# Side-chain swaps in a minibinder for a DUF5063 protein

The target was a DUF5063 domain-containing protein from Balneolaceae.

Target sequence: MLIPFMNIQTEINNFLDLVLERDSKLEKLSDLISALDKLAISTHQIEFEFDDKDYLDNSTFEYSEIRKKVENRFPDLGLYNIVRDVCDKVGDTQICTGDAIDDITDITLDLLNIRWRFENTSTNDALWNYELLFRTHWGRHLRNLQLYLHDLYL

Starting binder sequence: TVEEIEEELEKLAEKMPDDEDKRELGERMLKVIRDYKKRYEDMPDEEKVKMYQKVLKEFKKRLKR

Modelled complex:
């Protein structure tokens, strides 16, 4: 099967640029939807050899600073209903409150740390972390956010 | 050992019942460890220990957020 290689670093950089660097632009919401789809697709391209080196964790990114930028960039996004547990125990869960600004902020923070690894550790280490954090953290934020944006915009 | 790290992750996840984000993080970290056990069963034990130590380090870092 010859699916064109999705460049993970390109999609990370595109998302981070959209959220943190681009000037105020029209069509921000459709660009966000597209960037989220491309991030999700790129996770299918993850391949690495485990890098067993022990790297110092030099994360310097602050939630409150990033959240403020996200609020300014996407002021119309807000809170929404989500299901606490998505599992086969139908009816045995609670409604929780999702926060689209938090979703974008959490994804952004994880991707900033992953980009730092691409630049400062190794490609294999960064790809391992991208997969790990997709499975454990930013992936659920992405899927909840995608559903919210679908209902809001589409 | 691999089992010792898995036990530590389980204990950490079980002690986080009040914070929903941390509860979900713990549950998902355990699923990753179980998947890694299957996925990398042929990896040398020394390397597996290093991999699981990196997972544990990431988990502990996020528990402090």
């Amino acid at each position: 099967m010859l699916i064109p290689f999705m460049n993970i670093q390109t999609e990370i950089n595109n998302f981070l640029d959209l959220v943190l660097e681009r000037d105020s632009k029209l069509e921000k919401l459709s660009d966000l939807i597209s960037a989220l789809d491309k991030l999700a697709i790129s996770t299918h391209q993850i391949e690495f050899e485990f890098d067993d080196k022990d790297y110092l964790d030099n994360s310097t990114f602050e939630y409150s600073e990033i959240r403020k930028k996200v609020e300014n960039r996407f002021p119309d996004l807000g809170l929404y209903n989500i299901v606490r547990d998505v599992c086969d125990k139908v009816g045995d869960t609670q409604i929780c409150t999702g926060d689209a600004i938090d979703d974008i902020t959490d994804i952004t923070l994880d991707l900033l740390n992953i980009r730092w690894r691409f630049e400062n550790t190794s490609t294999n280490d960064a790809l391992w972390n991208y997969e790990l954090l997709f499975r454990t953290h930013w992936g659920r934020h992405l899927r909840n956010l995608q559903l919210y944006l679908h209902d809001l915009y589409l | 050992t691999v089992e010792e790290i898995e036990e530590e992750l389980e204990k950490l996840a079980e002690k986080m019942p009040d914070d929903e984000d941390k509860r979900e993080l713990g549950e998902r970290m355990l699923k990753v460890i179980r998947d890694y056990k299957k996925r990398y069963e042929d990896m040398p034990d020394e390397e597996k220990v290093k991999m699981y130590q990196k997972v544990l380090k990431e988990f502990k870092k996020r528990l402090k957020r």

All structures and effects described here were predicted, and none was measured.

## Step 1: E to P at position 20

This swap in the binder's helix 2 was predicted to improve binding, and it entered the running best. E20 had formed a salt bridge with target R84, which proline only grazed. Elsewhere, binder Y40 gained a hydrogen bond to target W128, while binder M43 and M51 settled against target F50 and W128, respectively. These distant adjustments may have outweighed the lost bridge.

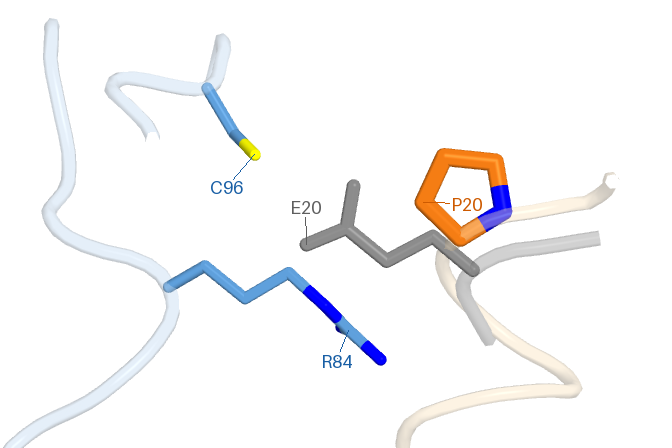
E to P at position 20 with target R84 and C96, showing the old side chain in gray, the new in orange and the target's residues in blue. Throughout, dashed lines are the polar contacts of just the one model drawn; some don't hold up in repeat predictions, and the text doesn't count them.

## Step 2: R to H at position 28, K to R at position 54

Predicted binding was essentially unchanged, so neither swap was kept. Binder H28 gave up arginine's packing against target T136 and R140, but also its repulsion with R140. In helix 3, binder R54 preserved lysine's contacts: packing against target F50 and W128, hydrogen bonds to the D51 and K53 backbone, and a salt bridge with D125. It also reached target D54, although neighboring binder lysines lost salt bridges.

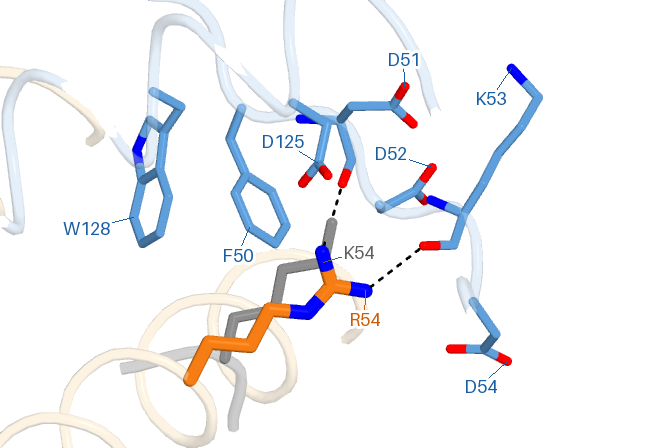
K to R at position 54 with target F50, D51 to D54, D125 and W128.

## Step 3: E to K at position 47, R to L at position 62

Predicted affinity increased, and both helix 3 swaps were carried forward. Binder E47 had sat close to the like-charged target D52, whereas K47 rested against it without that repulsion. Binder L62 traded arginine's salt bridge with target D110 and hydrogen bond to H137 for nonpolar contact with L133 and H137. Either swap could have supplied the gain.

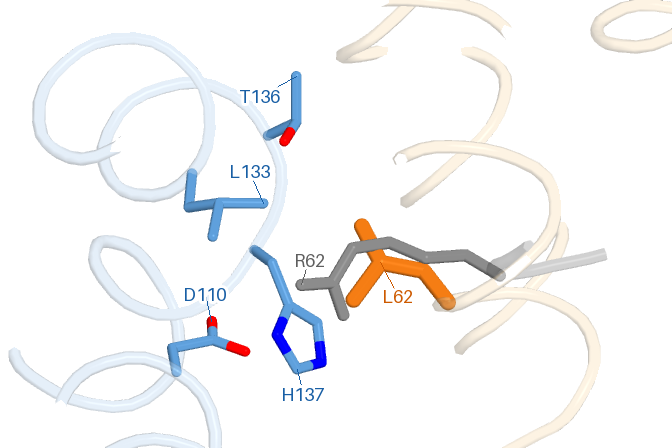
R to L at position 62 with target D110, L133, T136 and H137.

## Step 4: E to A at position 24, V to L at position 32

This pair left predicted binding about the same and was dropped. Alanine removed the salt bridge from binder E24 to target R140. Binder L32 added target L132 to valine's partners, R135 and T136, but binder Y36 lost its packing against target W128 and L132. The larger side chain seemed mainly to redistribute contact.

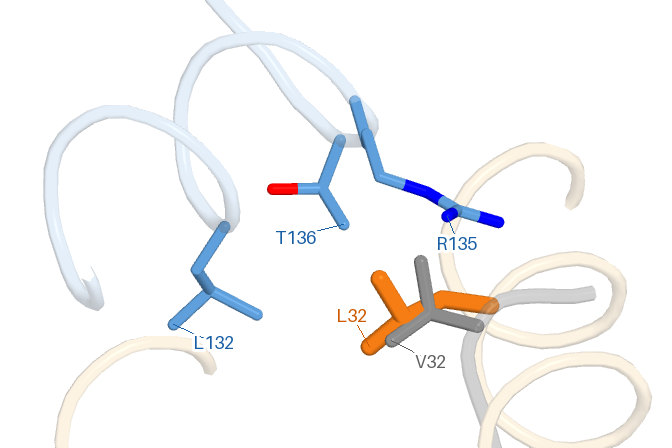
V to L at position 32 with target L132, R135 and T136.

## Step 5: M to A at position 29, K to Q at position 54

Together these swaps were predicted to impair binding, and the running best stood. Binder A29 scarcely reached target T136, where methionine had rested. Binder Q54 still lay against target F50 and W128 but lacked lysine's backbone hydrogen bonds and its bridge to D125. Since arginine had been tolerated, a positive charge here probably mattered, though A29 may have shared the blame.

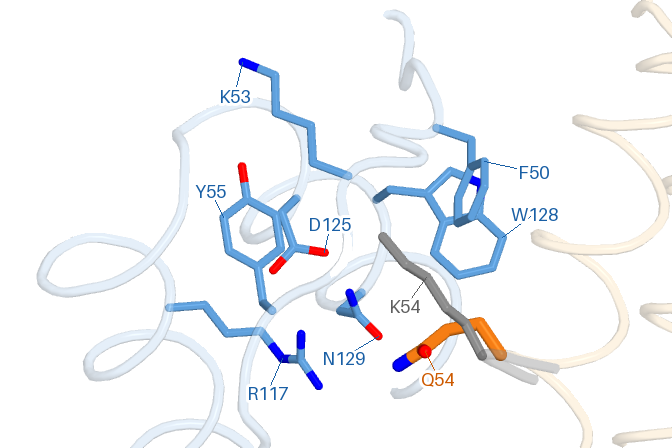
K to Q at position 54 with target F50, K53, Y55, R117, D125, W128 and N129.

## Step 6: M to F at position 29

Predicted affinity held steady, and methionine stayed. The ring kept the contact with target T136 and added L132, while binder Y36 lost touch with target W128 and L132. Once again, added bulk appeared to gain contact at a neighbor's expense.

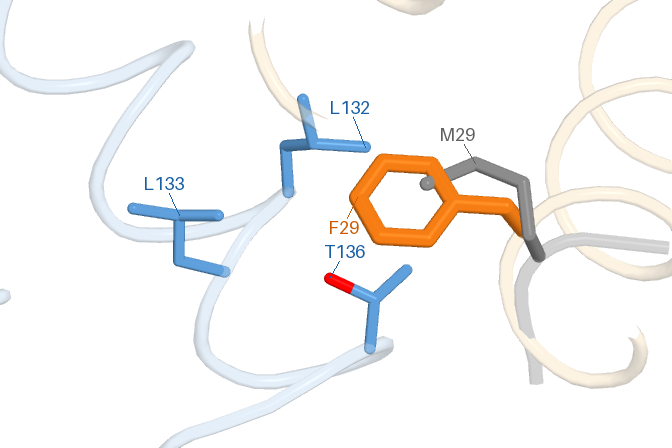
M to F at position 29 with target L132, L133 and T136.

## Step 7: L to I at position 25

The swap made no real difference to predicted binding and was not retained. Leucine had leaned on target T136, and isoleucine leaned on H137 instead, apparently an even exchange.

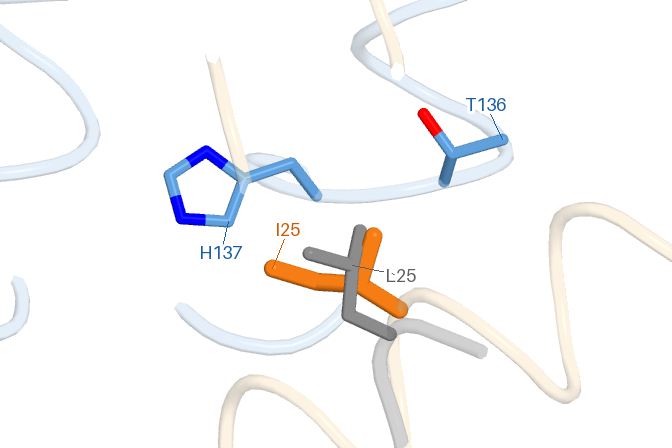
L to I at position 25 with target T136 and H137.

## Step 8: V to A at position 55

Predicted binding was about level with the running best, which kept valine. Alanine still touched target W128, suggesting that a small side chain sufficed at this helix 3 position.

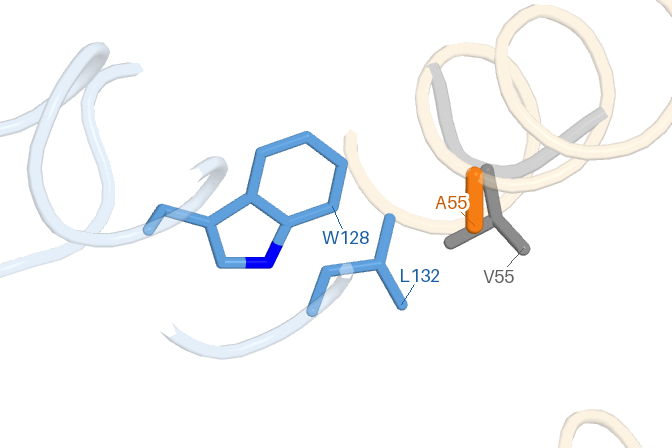
V to A at position 55 with target W128 and L132.

## Step 9: E to Y at position 24, R to L at position 28

The pair had no clear effect on predicted affinity and was set aside. Binder Y24 replaced the salt bridge to target R140 with packing against R84 and R140 and hydrogen bonds to the backbone from V83 to D85. Binder L28 touched target T136, as arginine had. The richer contacts of tyrosine brought no evident net benefit.

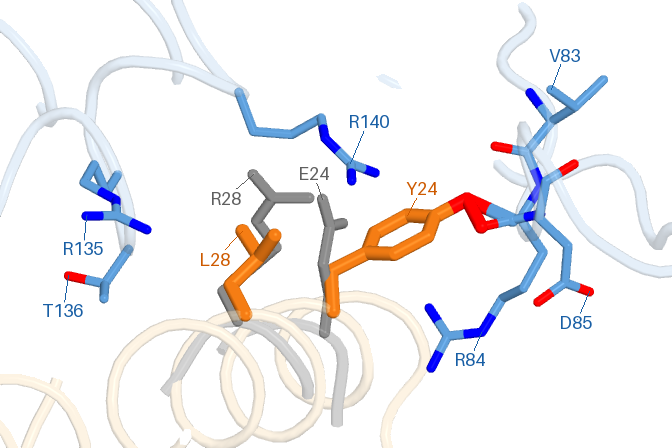
E to Y at position 24 and R to L at position 28 with target V83 to D85, R135, T136 and R140.

## Step 10: D to S at position 35

Predicted binding was effectively unchanged, and aspartate remained. Serine lost both the packing and the salt bridge with target R135, so that pairing seemed to contribute little, as is common when water competes for charged groups.

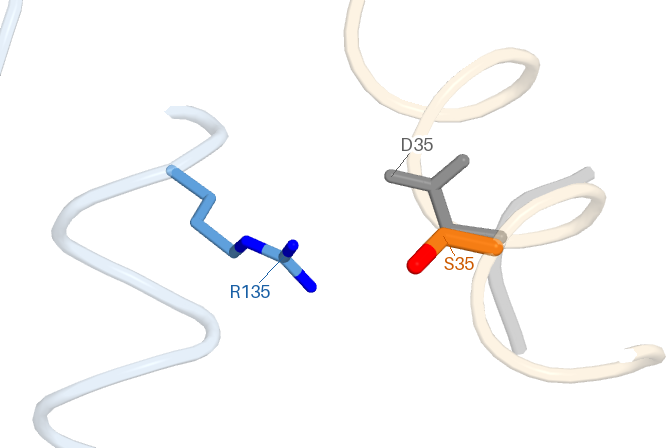
D to S at position 35 with target R135.

## Step 11: R to Y at position 39, M to I at position 51

Predicted affinity decreased, and both swaps were discarded. Binder R39 had bridged to target E131, despite lying near R135, whereas tyrosine found no stable partner. Binder M51 had spanned target F50 and W128, but the shorter, branched isoleucine reached only F50. Binder M43 also left that ring. Any of these losses could have contributed.

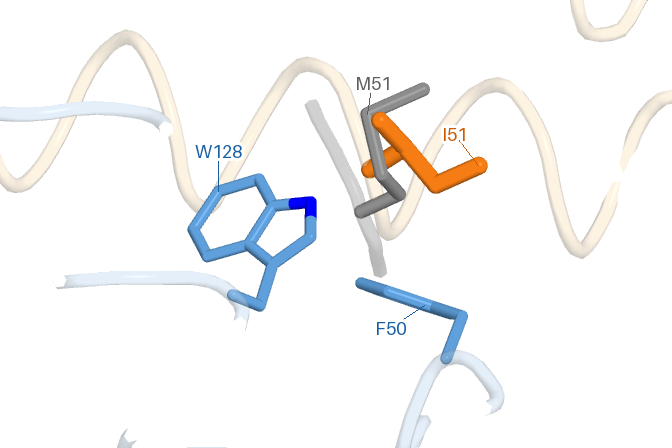
M to I at position 51 with target F50 and W128.

## Step 12: E to D at position 24, F to M at position 59

With these swaps predicted binding improved, and both joined the running best. Binder D24 kept the salt bridge to target R140 using a shorter side chain. Position 59, in helix 3, made no lasting target contact as either residue. The contacts did not explain the gain, and neither swap was tested alone.

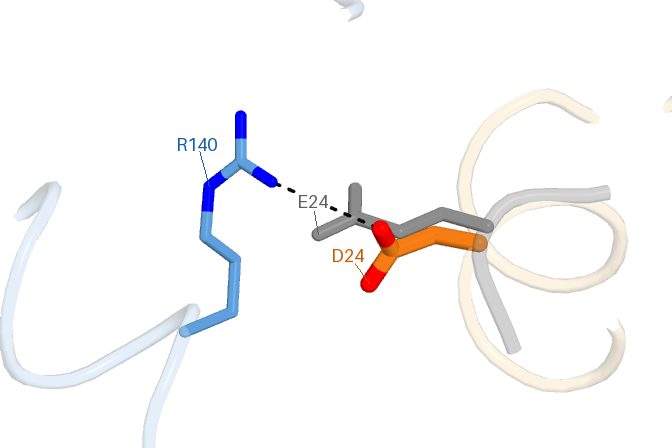
E to D at position 24 with target R140.

## Step 13: Y to Q at position 36, M to F at position 51

Predicted binding was sharply reduced, and the pair was rejected. Binder Y36 had lain against target W128, while glutamine merely brushed E131. Binder F51, like isoleucine earlier, touched target F50 but missed W128. Y36 had lost its W128 contact in steps 4 and 6 without a net penalty, so the cost may have come from withdrawing both side chains from that ring at once.

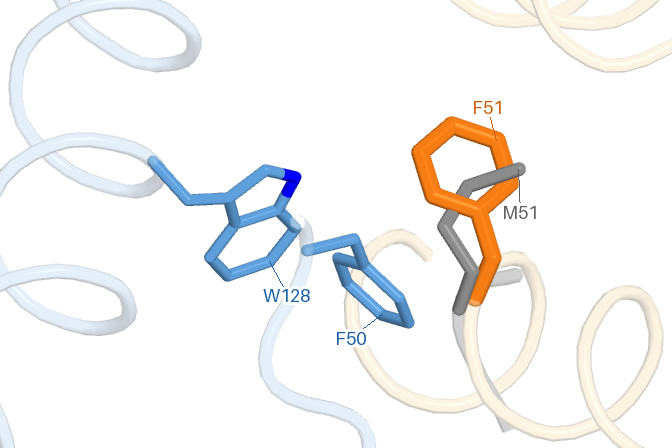
M to F at position 51 with target F50 and W128.

## Step 14: L to I at position 25, E to K at position 27

No appreciable change in predicted affinity followed, and neither swap was adopted. Binder I25 again moved from target T136 to H137. Binder K27 turned glutamate's repulsion with target D85 into a salt bridge. Because I25 alone had been neutral, this charge pairing probably counted for little.

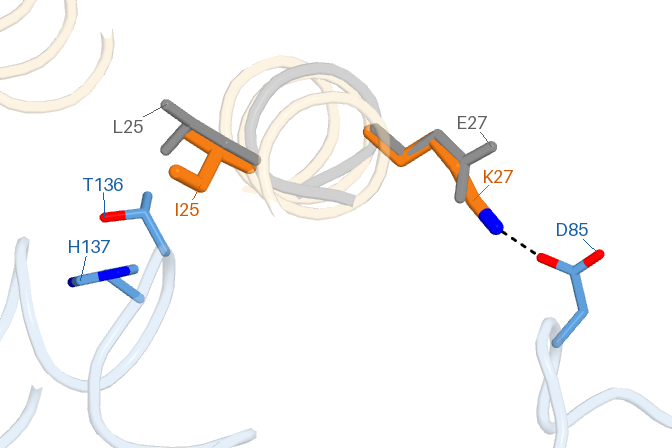
L to I at position 25 and E to K at position 27 with target D85, T136 and H137.

## Step 15: L to Y at position 25, R to N at position 65

This combination was predicted to impair binding and went no further. Binder Y25 left target T136, resting against H137 and hydrogen bonding to it and H141. At the binder's C terminus, R65 had bridged to target D106 and D110 and lain against L109, but the short, neutral asparagine held none of these. That loss was a plausible cause, although a cost from tyrosine could not be excluded.

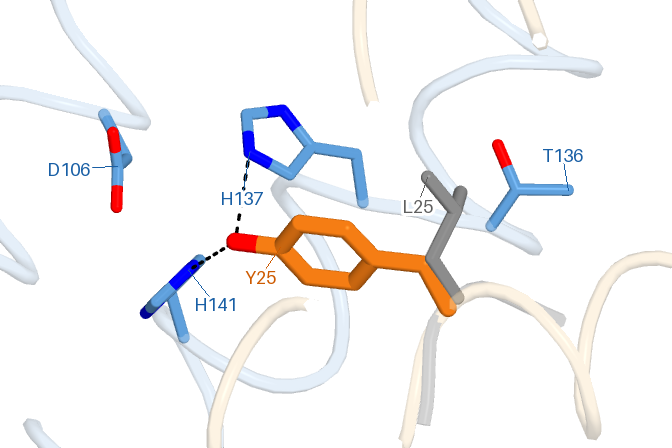
L to Y at position 25 with target D106, T136, H137 and H141.

## Step 16: R to F at position 39, Y to I at position 40

Predicted affinity fell, leaving the running best in place. Neither new side chain held a target contact, so the binder lost R39's salt bridge with target E131 and Y40's hydrogen bond to W128. Binder M43 again slipped off target F50. Both aromatic replacements of R39 had accompanied a decline, but always alongside another swap.

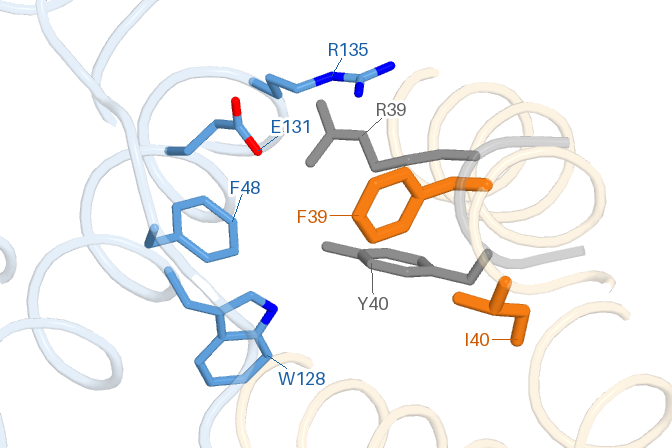
R to F at position 39 and Y to I at position 40 with target F48, W128, E131 and R135.

## The resulting design

The best design came from step 12 and carried P20, D24, K47, M59 and L62. Its interface was modelled with confidence, and its predicted binding was greatly improved over the start.

Final binder sequence: TVEEIEEELEKLAEKMPDDPDKRDLGERMLKVIRDYKKRYEDMPDEKKVKMYQKVLKEMKKLLKR

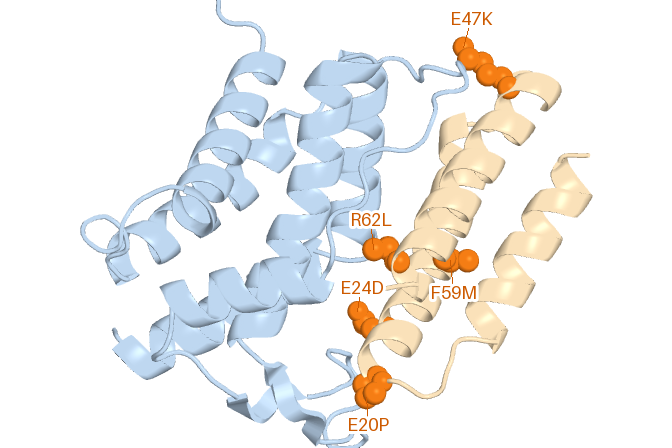
The final complex, with the target pale blue, the binder pale orange and side chains that differ from the start as orange spheres.

## What this target wanted from a binder

The predictions favored a close fit around target F50 and W128: flexible methionine at binder position 51, tyrosines at 36 and 40, and M43 against F50. They also favored long, positive side chains at binder position 54 for target D125 and the nearby backbone, at 39 for E131, and at 65 for D106 and D110. Binder P20 helped on its own, while K47 with L62, and D24 with M59, helped as pairs.

Extra bulk at binder positions 29 and 32 brought no predicted gain, and the salt bridges tested at 27 and 35 mattered little. The changes to avoid were those that uncovered target W128 or removed the positive charge at binder position 39, 54 or 65, with the caution that each of those declines came from paired swaps.